Client: A lone phenylalanine ends my target, nucleoid-associated protein EFW17_17235 from Streptosporangiales.

Target: MDMQALLQQAQQMQQQLLEAQQQLDEAKVEGTSGGGLVKVNVNGRGQVEDITIDPGAIDTSDTTETAQNVADLVLAAIRDAESSVEELQQEKMGPLAEGLGGMPGGGGMPGGGGMPGLSGF

Starting minibinder: SSDDDDDEFKELLRDRYMSIRKLVDERFEKRRRGGSYKRNILKFIENILEDIEEVMESDDLTEEILEEIAELLRILDEQLRIQFRN

The two are predicted to dock like this:
Amino acid sequence: MDMQALLQQAQQMQQQLLEAQQQLDEAKVEGTSGGGLVKVNVNGRGQVEDITIDPGAIDTSDTTETAQNVADLVLAAIRDAESSVEELQQEKMGPLAEGLGGMPGGGGMPGGGGMPGLSGF
Amino acid sequence: SSDDDDDEFKELLRDRYMSIRKLVDERFEKRRRGGSYKRNILKFIENILEDIEEVMESDDLTEEILEEIAELLRILDEQLRIQFRN
Repeated sequence: MDMQALLQQAQQMQQQLLEAQQQLDEAKVEGTSGGGLVKVNVNGRGQVEDITIDPGAIDTSDTTETAQNVADLVLAAIRDAESSVEELQQEKMGPLAEGLGGMPGGGGMPGGGGMPGLSGF
Repeated sequence: SSDDDDDEFKELLRDRYMSIRKLVDERFEKRRRGGSYKRNILKFIENILEDIEEVMESDDLTEEILEEIAELLRILDEQLRIQFRN
């Protein structure tokens, strides 16, 4: 058992993940709904930083319907932003994590069976 | 070092190993539908934990190896805390 190699691998993982996380912390992502009537700005961690609602989404003659519609549009814009954040996270973190999943460490022995983490790539 | 000090240190490391192992298992259960990159990070951590367990069960535990295990466990715990804060 080569503990020094394992320690070096863990330290390298830690450094690489820290660098990728810093890039995510600086990223800005926009989600939209209603053809742009609602826009939500989130960072790479998925934290909402700003919401913009176009006055075109508001009908002052029907305040109950407007409140429901705006709430629905805000939720849709947040979900759109969440999808974009997940895509960004996969872009920044995916290559690092994929390399980690393929590391020899005693979990993925190629042999008499199909091991999806090893044989697939 | 004395045998009593080494046994106490080994027991401390085993307790930390078990705690981290519990966290990994909990995170796997929550990540059935999560992003694939976090699941790959968990798999990497789990593989290291399995190697640590194998070494801890051996008869050849030197002070240097115990210190390396301690540092490994610290790194894994920190990454679990950072990558899976919720």

Consultant: The binder's second and third helices lie against the target's helices. Every structure and outcome here is computed, not measured.

Client: I'll name binder mutations and their target partners. First, N47R, L72Q and Q79M. N47 has no steady partner; in helix 3, L72 touches L6 and L7, and Q79 touches M13 and Q14. How does binding change?

Consultant: Predicted binding erodes sharply. The pose shifts: R47 reaches L100, Q72 hydrogen-bonds to Q14, and M79 meets Q14 and L17. Losing leucine's greasy contacts may hurt, though no mutation is isolated.

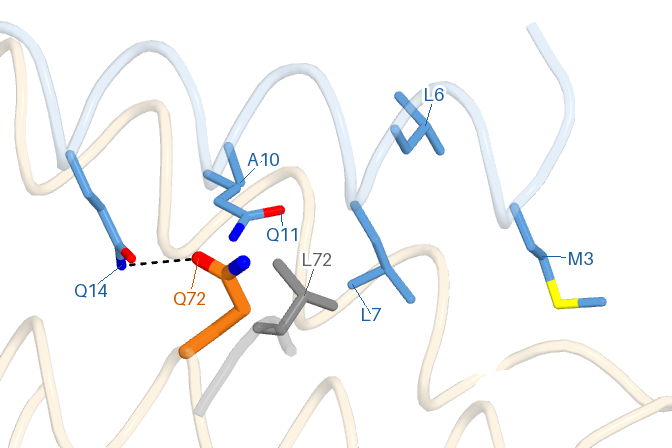
L72Q near target L6, L7 and Q14, with the old side chain gray, the new orange and target residues blue. Only one of the repeated predictions is pictured each time, with dashes for its possible hydrogen bonds; the description keeps to bonds found in a majority of the models.

Client: Do G35S, N40V and I65T gain or lose affinity? Loop residue G35 grazes E86 and Q90, N40 in helix 2 touches A97, and I65 grazes M3.

Consultant: They gain greatly in predicted affinity and become the running best. In a shifted pose, S35 hydrogen-bonds to Q89 and V40 covers M93 and A97, plausibly suiting that nonpolar patch. T65 still only grazes M3.

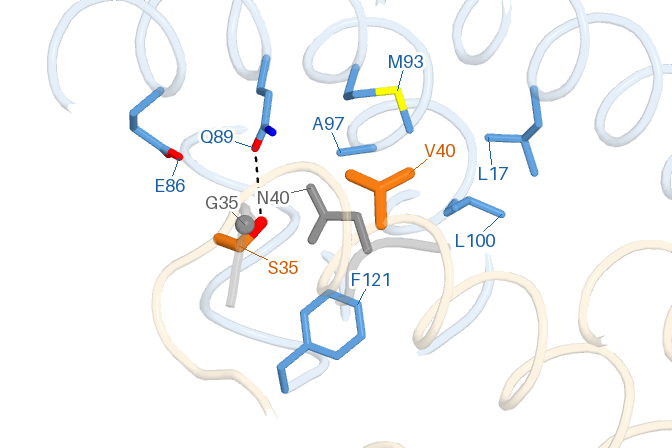
N40V and G35S near target Q89, M93 and A97, with the old binder laid onto the new pose.

Client: Do L23R, K43A and R74D enhance affinity? Only K43 has steady partners, L100 and F121.

Consultant: No, predicted affinity is comparable, so the running best stays. A43 keeps F121 and the others remain uninvolved, suggesting the lysine is dispensable.

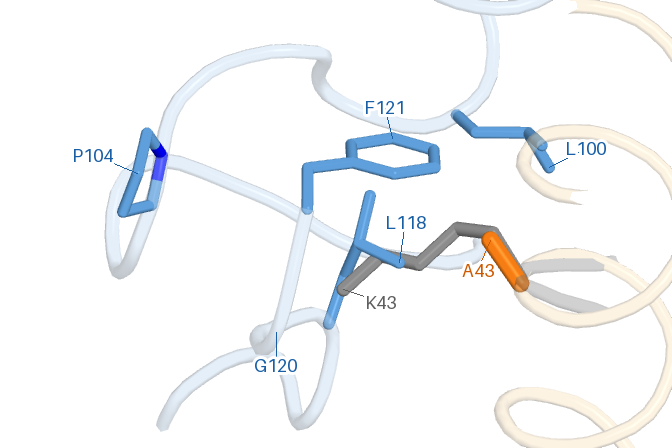
K43A near target L100 and F121.

Client: Do Y37F, L42I and E78R strengthen binding? Y37, in helix 2, hydrogen-bonds to Q21 and nestles among L24, R45, Q89 and M93. E78 hydrogen-bonds to Q14; L42 has no steady partner.

Consultant: No, predicted binding weakens. F37 keeps L24 and M93 but loses the Q21 bond, R78 only brushes Q14, and I42 stays uninvolved. Either lost bond might contribute.

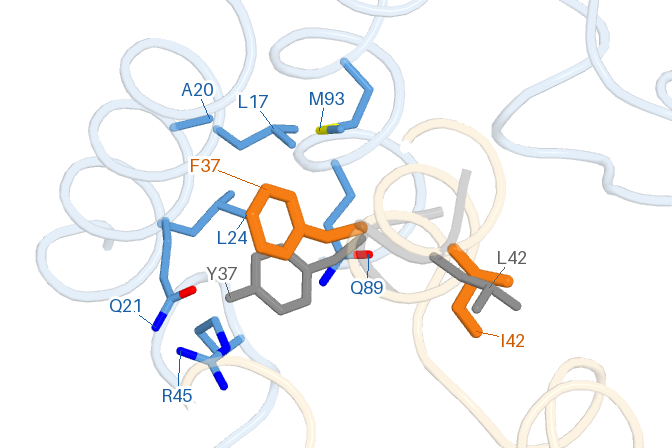
Y37F and L42I, with target Q21, L24 and M93.

Client: Which way do Y37M, I48F and Q83N push binding? Y37 sits as before, I48 touches A10, and Q83 grazes Q21 and R45.

Consultant: Steeply downward, in the prediction. M37 loses R45, F48 spreads across Q9, A10, M13 and M103, and N83 hydrogen-bonds to Q21. The pose shifts, perhaps from losing one ring or accommodating another.

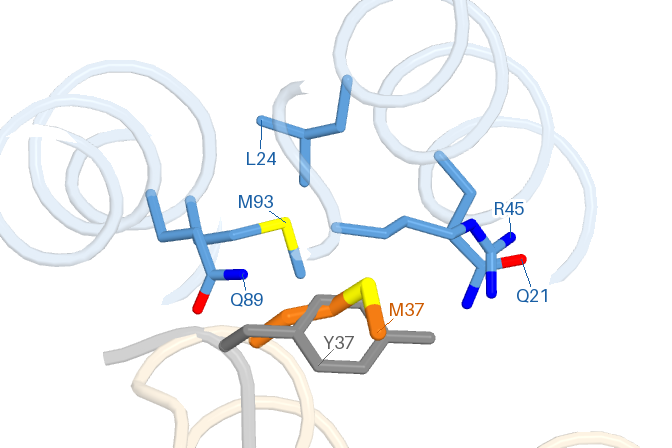
Y37M near target Q21, L24 and M93.

Client: Say we add S36P, K43A and N47I in helix 2. S36 hydrogen-bonds to E86, K43 touches L100 and F121, and N47 hydrogen-bonds to L100's backbone. Gain, loss or no real change?

Consultant: A predicted gain, and the new running best. P36 rests on E86, Q89 and Q90, A43 skims L100, and I47 lies against L100, M103, G105 and G106. Proline often suits a helix's start, and isoleucine a greasy surface; either could help.

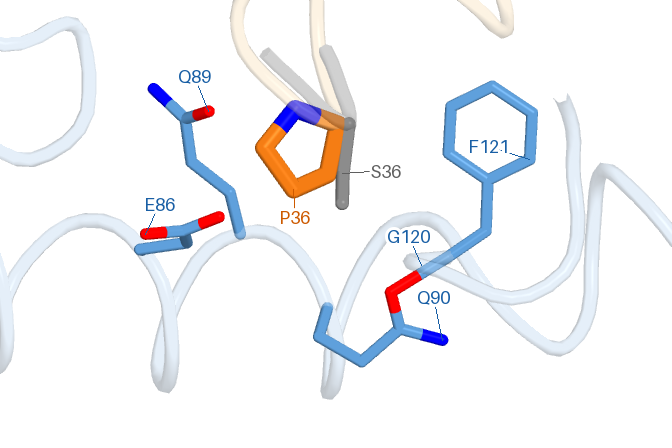
S36P near target E86, Q89 and Q90.

Client: What do Y37F, E68A and Q83H do? Y37 now hydrogen-bonds to Q21 and R45, E68 in helix 3 touches M3 and L7, and Q83 grazes Q21 and R45.

Consultant: They leave predicted binding as is, and aren't kept. F37 retains Q21, L24 and M93, A68 retains M3, and H83 brushes Q21. The tyrosine's hydroxyl seems optional, so it probably doesn't explain step four alone.

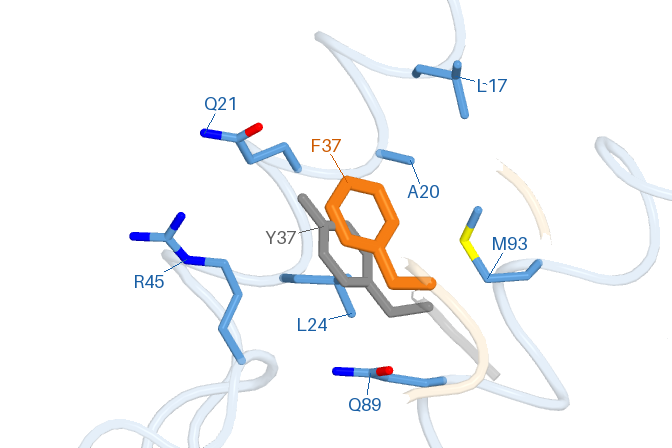
Y37F near target Q21, R45 and M93.

Client: Do R39D, D51I and E71D gain or lose affinity? R39 hydrogen-bonds to G120's backbone and touches F121, D51 in helix 2 touches M1 and L6, and E71 touches L7.

Consultant: They lose heavily in predicted affinity. D39 meets L118, I51 moves to L6, Q9 and A10, and the shorter D71 loses L7. The pose shifts and the binder's S35 loses its bond to Q89, so the disturbance appears widespread.

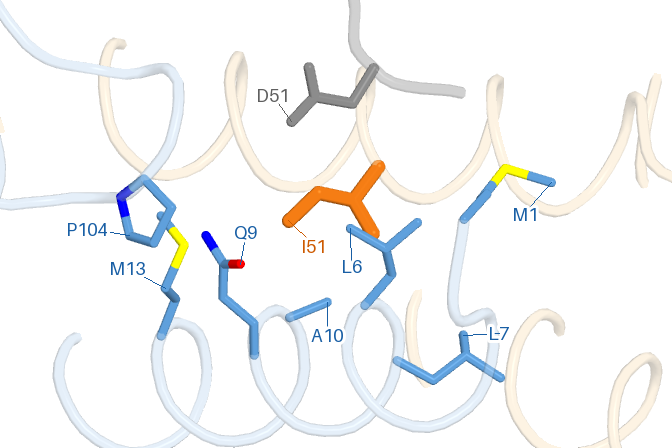
D51I near target M1, L6 and A10.

Client: Is affinity enhanced by E54Y, I69N and Q83M? E54 touches M1, I69 grazes M3, and Q83 grazes Q21 and R45.

Consultant: No, diminished, as modelled. M83's backbone hydrogen-bonds to R45 and N69 still grazes M3, but both Y54 and the binder's V55 lose M1. A looser hold on the target's first residue may be responsible.

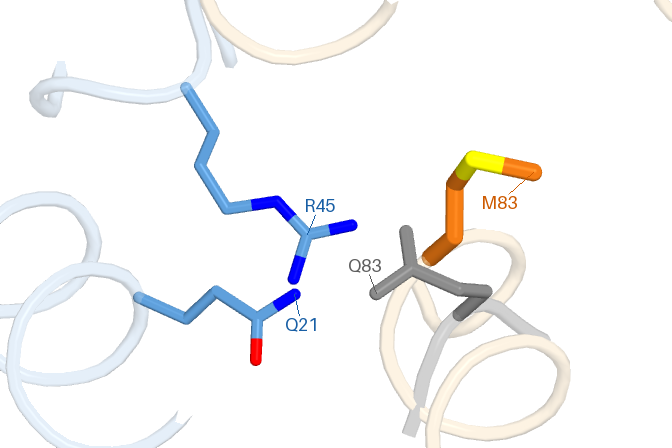
Q83M near target Q21 and R45.

Client: Do F44V, E68G and I75L strengthen binding? F44, midway along helix 2, touches M13, Q14, L17, L100 and M103. E68 touches M3 and L7; I75 touches A10, Q11 and Q14.

Consultant: No, predicted binding is far weaker, and no reliable pose emerges to show new contacts. Valine probably cannot span the ring's hydrophobic patch, though glycine could also destabilize helix 3.

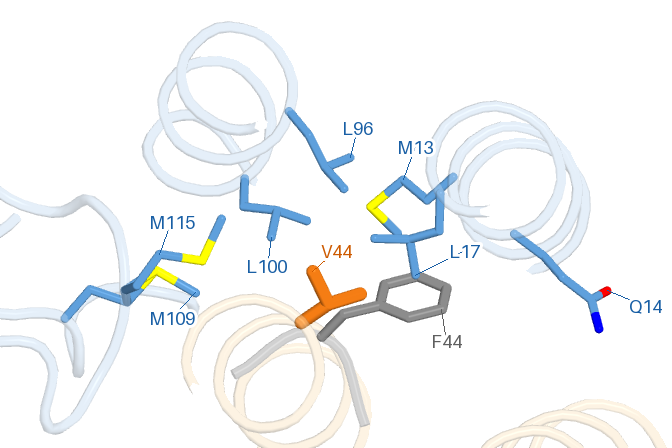
F44V with target M13, L17 and L100.

Client: Where do Y37F, E68A and E78Q push binding? Y37 bonds to Q21 and R45, E68 touches M3 and L7, and E78 grazes Q14 and L18.

Consultant: Nowhere; predicted binding stays put, as does the running best. F37 keeps L24 and M93, A68 keeps M3, and Q78 skims Q14. Again the ring seems sufficient.

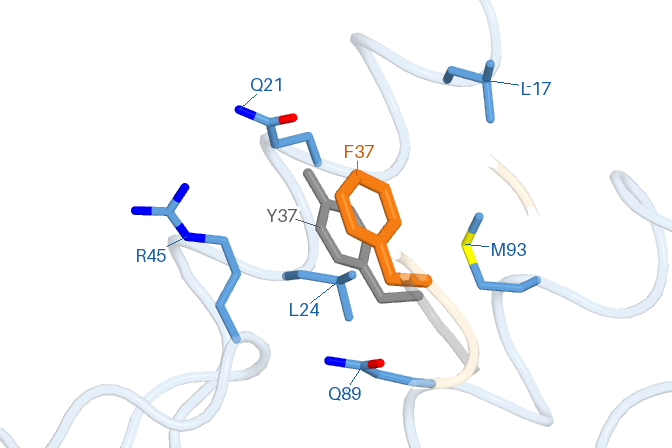
Y37F near target L24, Q89 and M93.

Client: Suppose we introduce D51N, T65V and N86D. D51 touches M1 and L6, T65 grazes M3, and N86 grazes Q47. Gain or loss?

Consultant: No real predicted change, so they aren't kept. N51 retains both partners and hydrogen-bonds to P104's backbone, V65 still grazes M3, and D86 forms a salt bridge with R45. Position 51 apparently needs no charge; the contacts don't explain why the added bonds bring nothing.

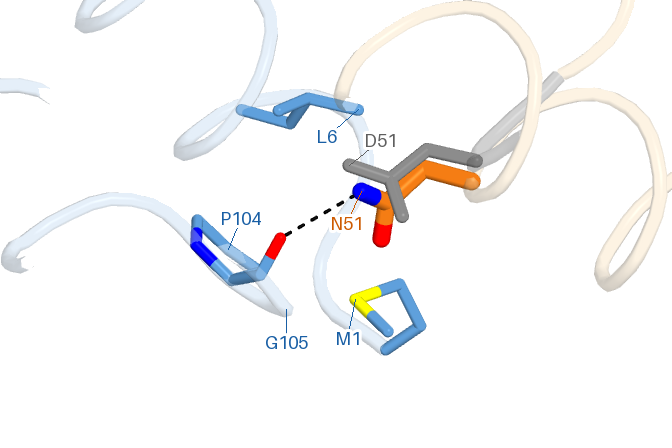
D51N near target M1, L6 and P104.

Client: How do D51V, E54Q and E68M change binding? D51 touches M1 and L6, E54 touches M1, and E68 touches M3 and L7.

Consultant: They erode predicted binding badly. V51 trades M1 for A10, Q54 only brushes M1 and L6, and M68 meets L7 and Q8. The pose shifts as with D51I, hinting that a branched, greasy residue here pulls the binder out of register.

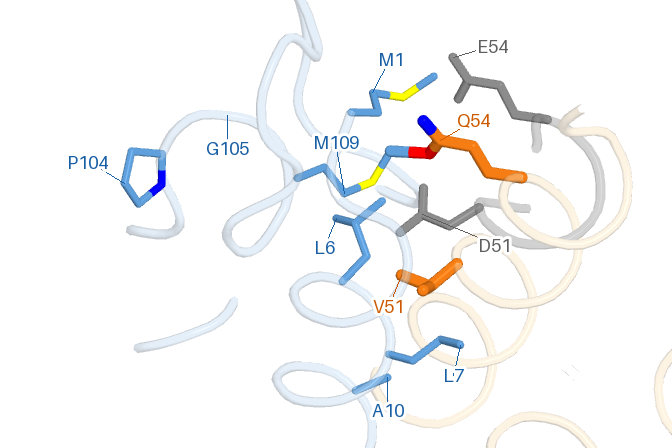
D51V and E54Q near target M1, L6 and A10.

Client: Is affinity gained or lost with P36Q, E78T and Q79L? P36 rests on E86, Q89 and Q90, E78 grazes Q14 and L18, and Q79 hydrogen-bonds to Q14 and Q21.

Consultant: Lost, the prediction says. Q36 bonds to Q89 and Q90 but leaves E86, T78 skims Q14, and L79 touches Q14 without hydrogen bonding. Losing proline's rigidity, or the binder's S35 bond to Q89, may matter.

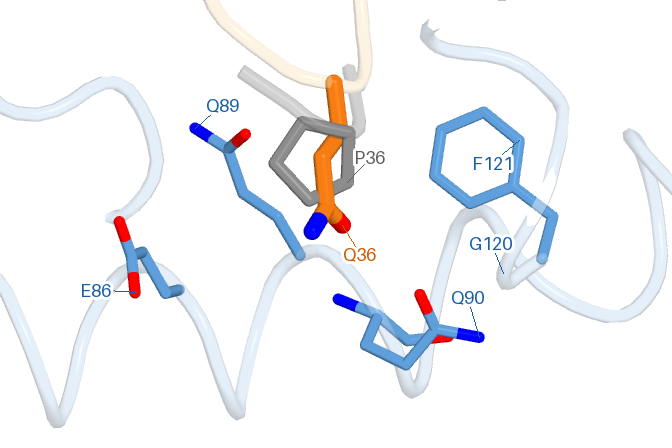
P36Q near target Q89, Q90 and F121.

Client: Do M18K, Q79E and I82R enhance affinity? M18 in helix 1 has no steady partner, Q79 bonds to Q14 and Q21, and I82 grazes L18, Q21 and R45.

Consultant: No, predicted affinity is comparable, and the running best stands. K18 stays uninvolved, E79 only brushes Q14, and R82 rests on L18. Q79's hydrogen bonds therefore look expendable.

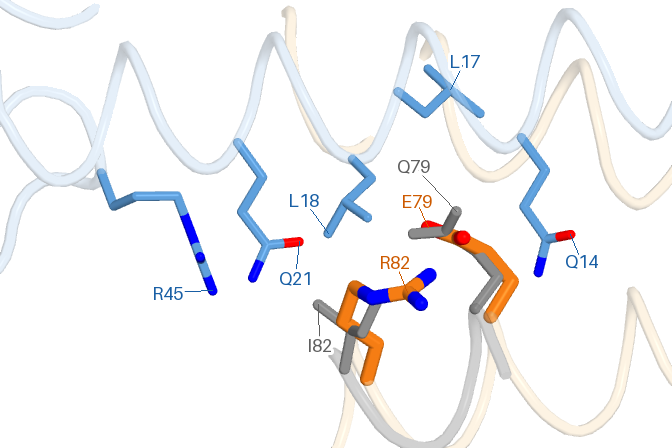
I82R and Q79E near target Q14, L18 and Q21.

Client: Do A43E, E68L and I75R strengthen binding? A43 grazes L100, E68 touches M3 and L7, and I75 in helix 3 covers A10, Q11 and Q14.

Consultant: No, predicted binding gets much weaker. E43 meets L118, L68 touches M3 and Q4, and R75 hydrogen-bonds to Q14 but abandons A10. A long, charged side chain may fit poorly where isoleucine sat snugly.

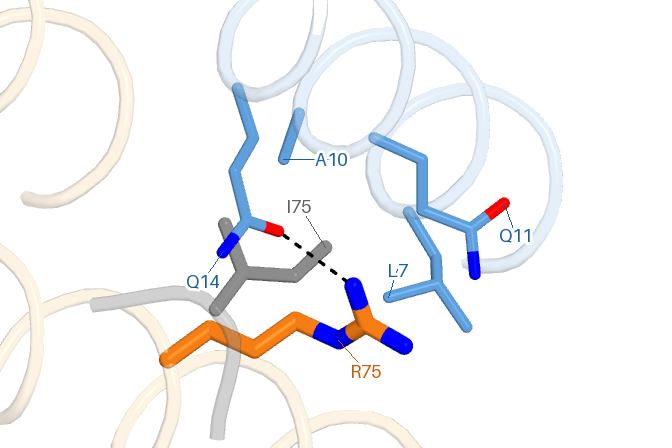
I75R near target A10, Q11 and Q14.

Client: Which design is best overall?

Consultant: Step six's, carrying G35S, S36P, N40V, K43A, N47I and I65T. Its modelled interface is confident, and its predicted binding far exceeds the start's.

Final design: SSDDDDDEFKELLRDRYMSIRKLVDERFEKRRRGSPYKRVILAFIEIILEDIEEVMESDDLTEETLEEIAELLRILDEQLRIQFRN

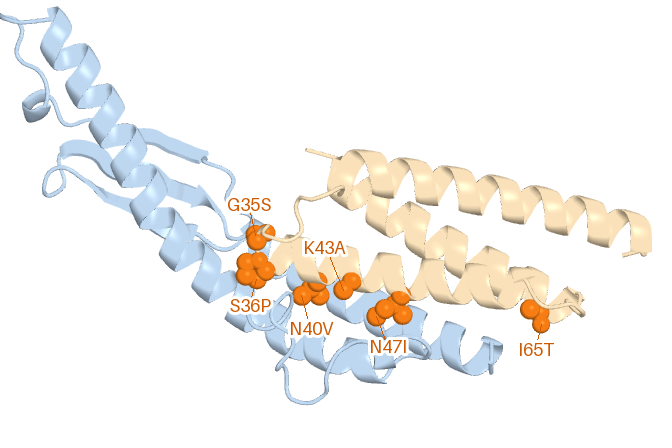
The whole final complex, target pale blue and binder pale orange, with changed side chains as orange spheres.

Client: What does this target want?

Consultant: Mutations came in groups, so these preferences are inferred. The predictions favor a hydrophobic stripe on the binder: an aromatic at 37 against target L24 and M93, V40 against M93 and A97, F44 against M13, L17 and L100, I47 against L100 and M103, L72 against L6 and L7, and I75 against A10. They also favor binder S35 and P36 beside target Q89, and a small polar residue at 51 beside target M1. They disfavor shrinking 44, putting polar side chains at 72 or 75, and placing valine or isoleucine at 51. Extra hydrogen bonds or salt bridges at the edges bring no evident predicted gain.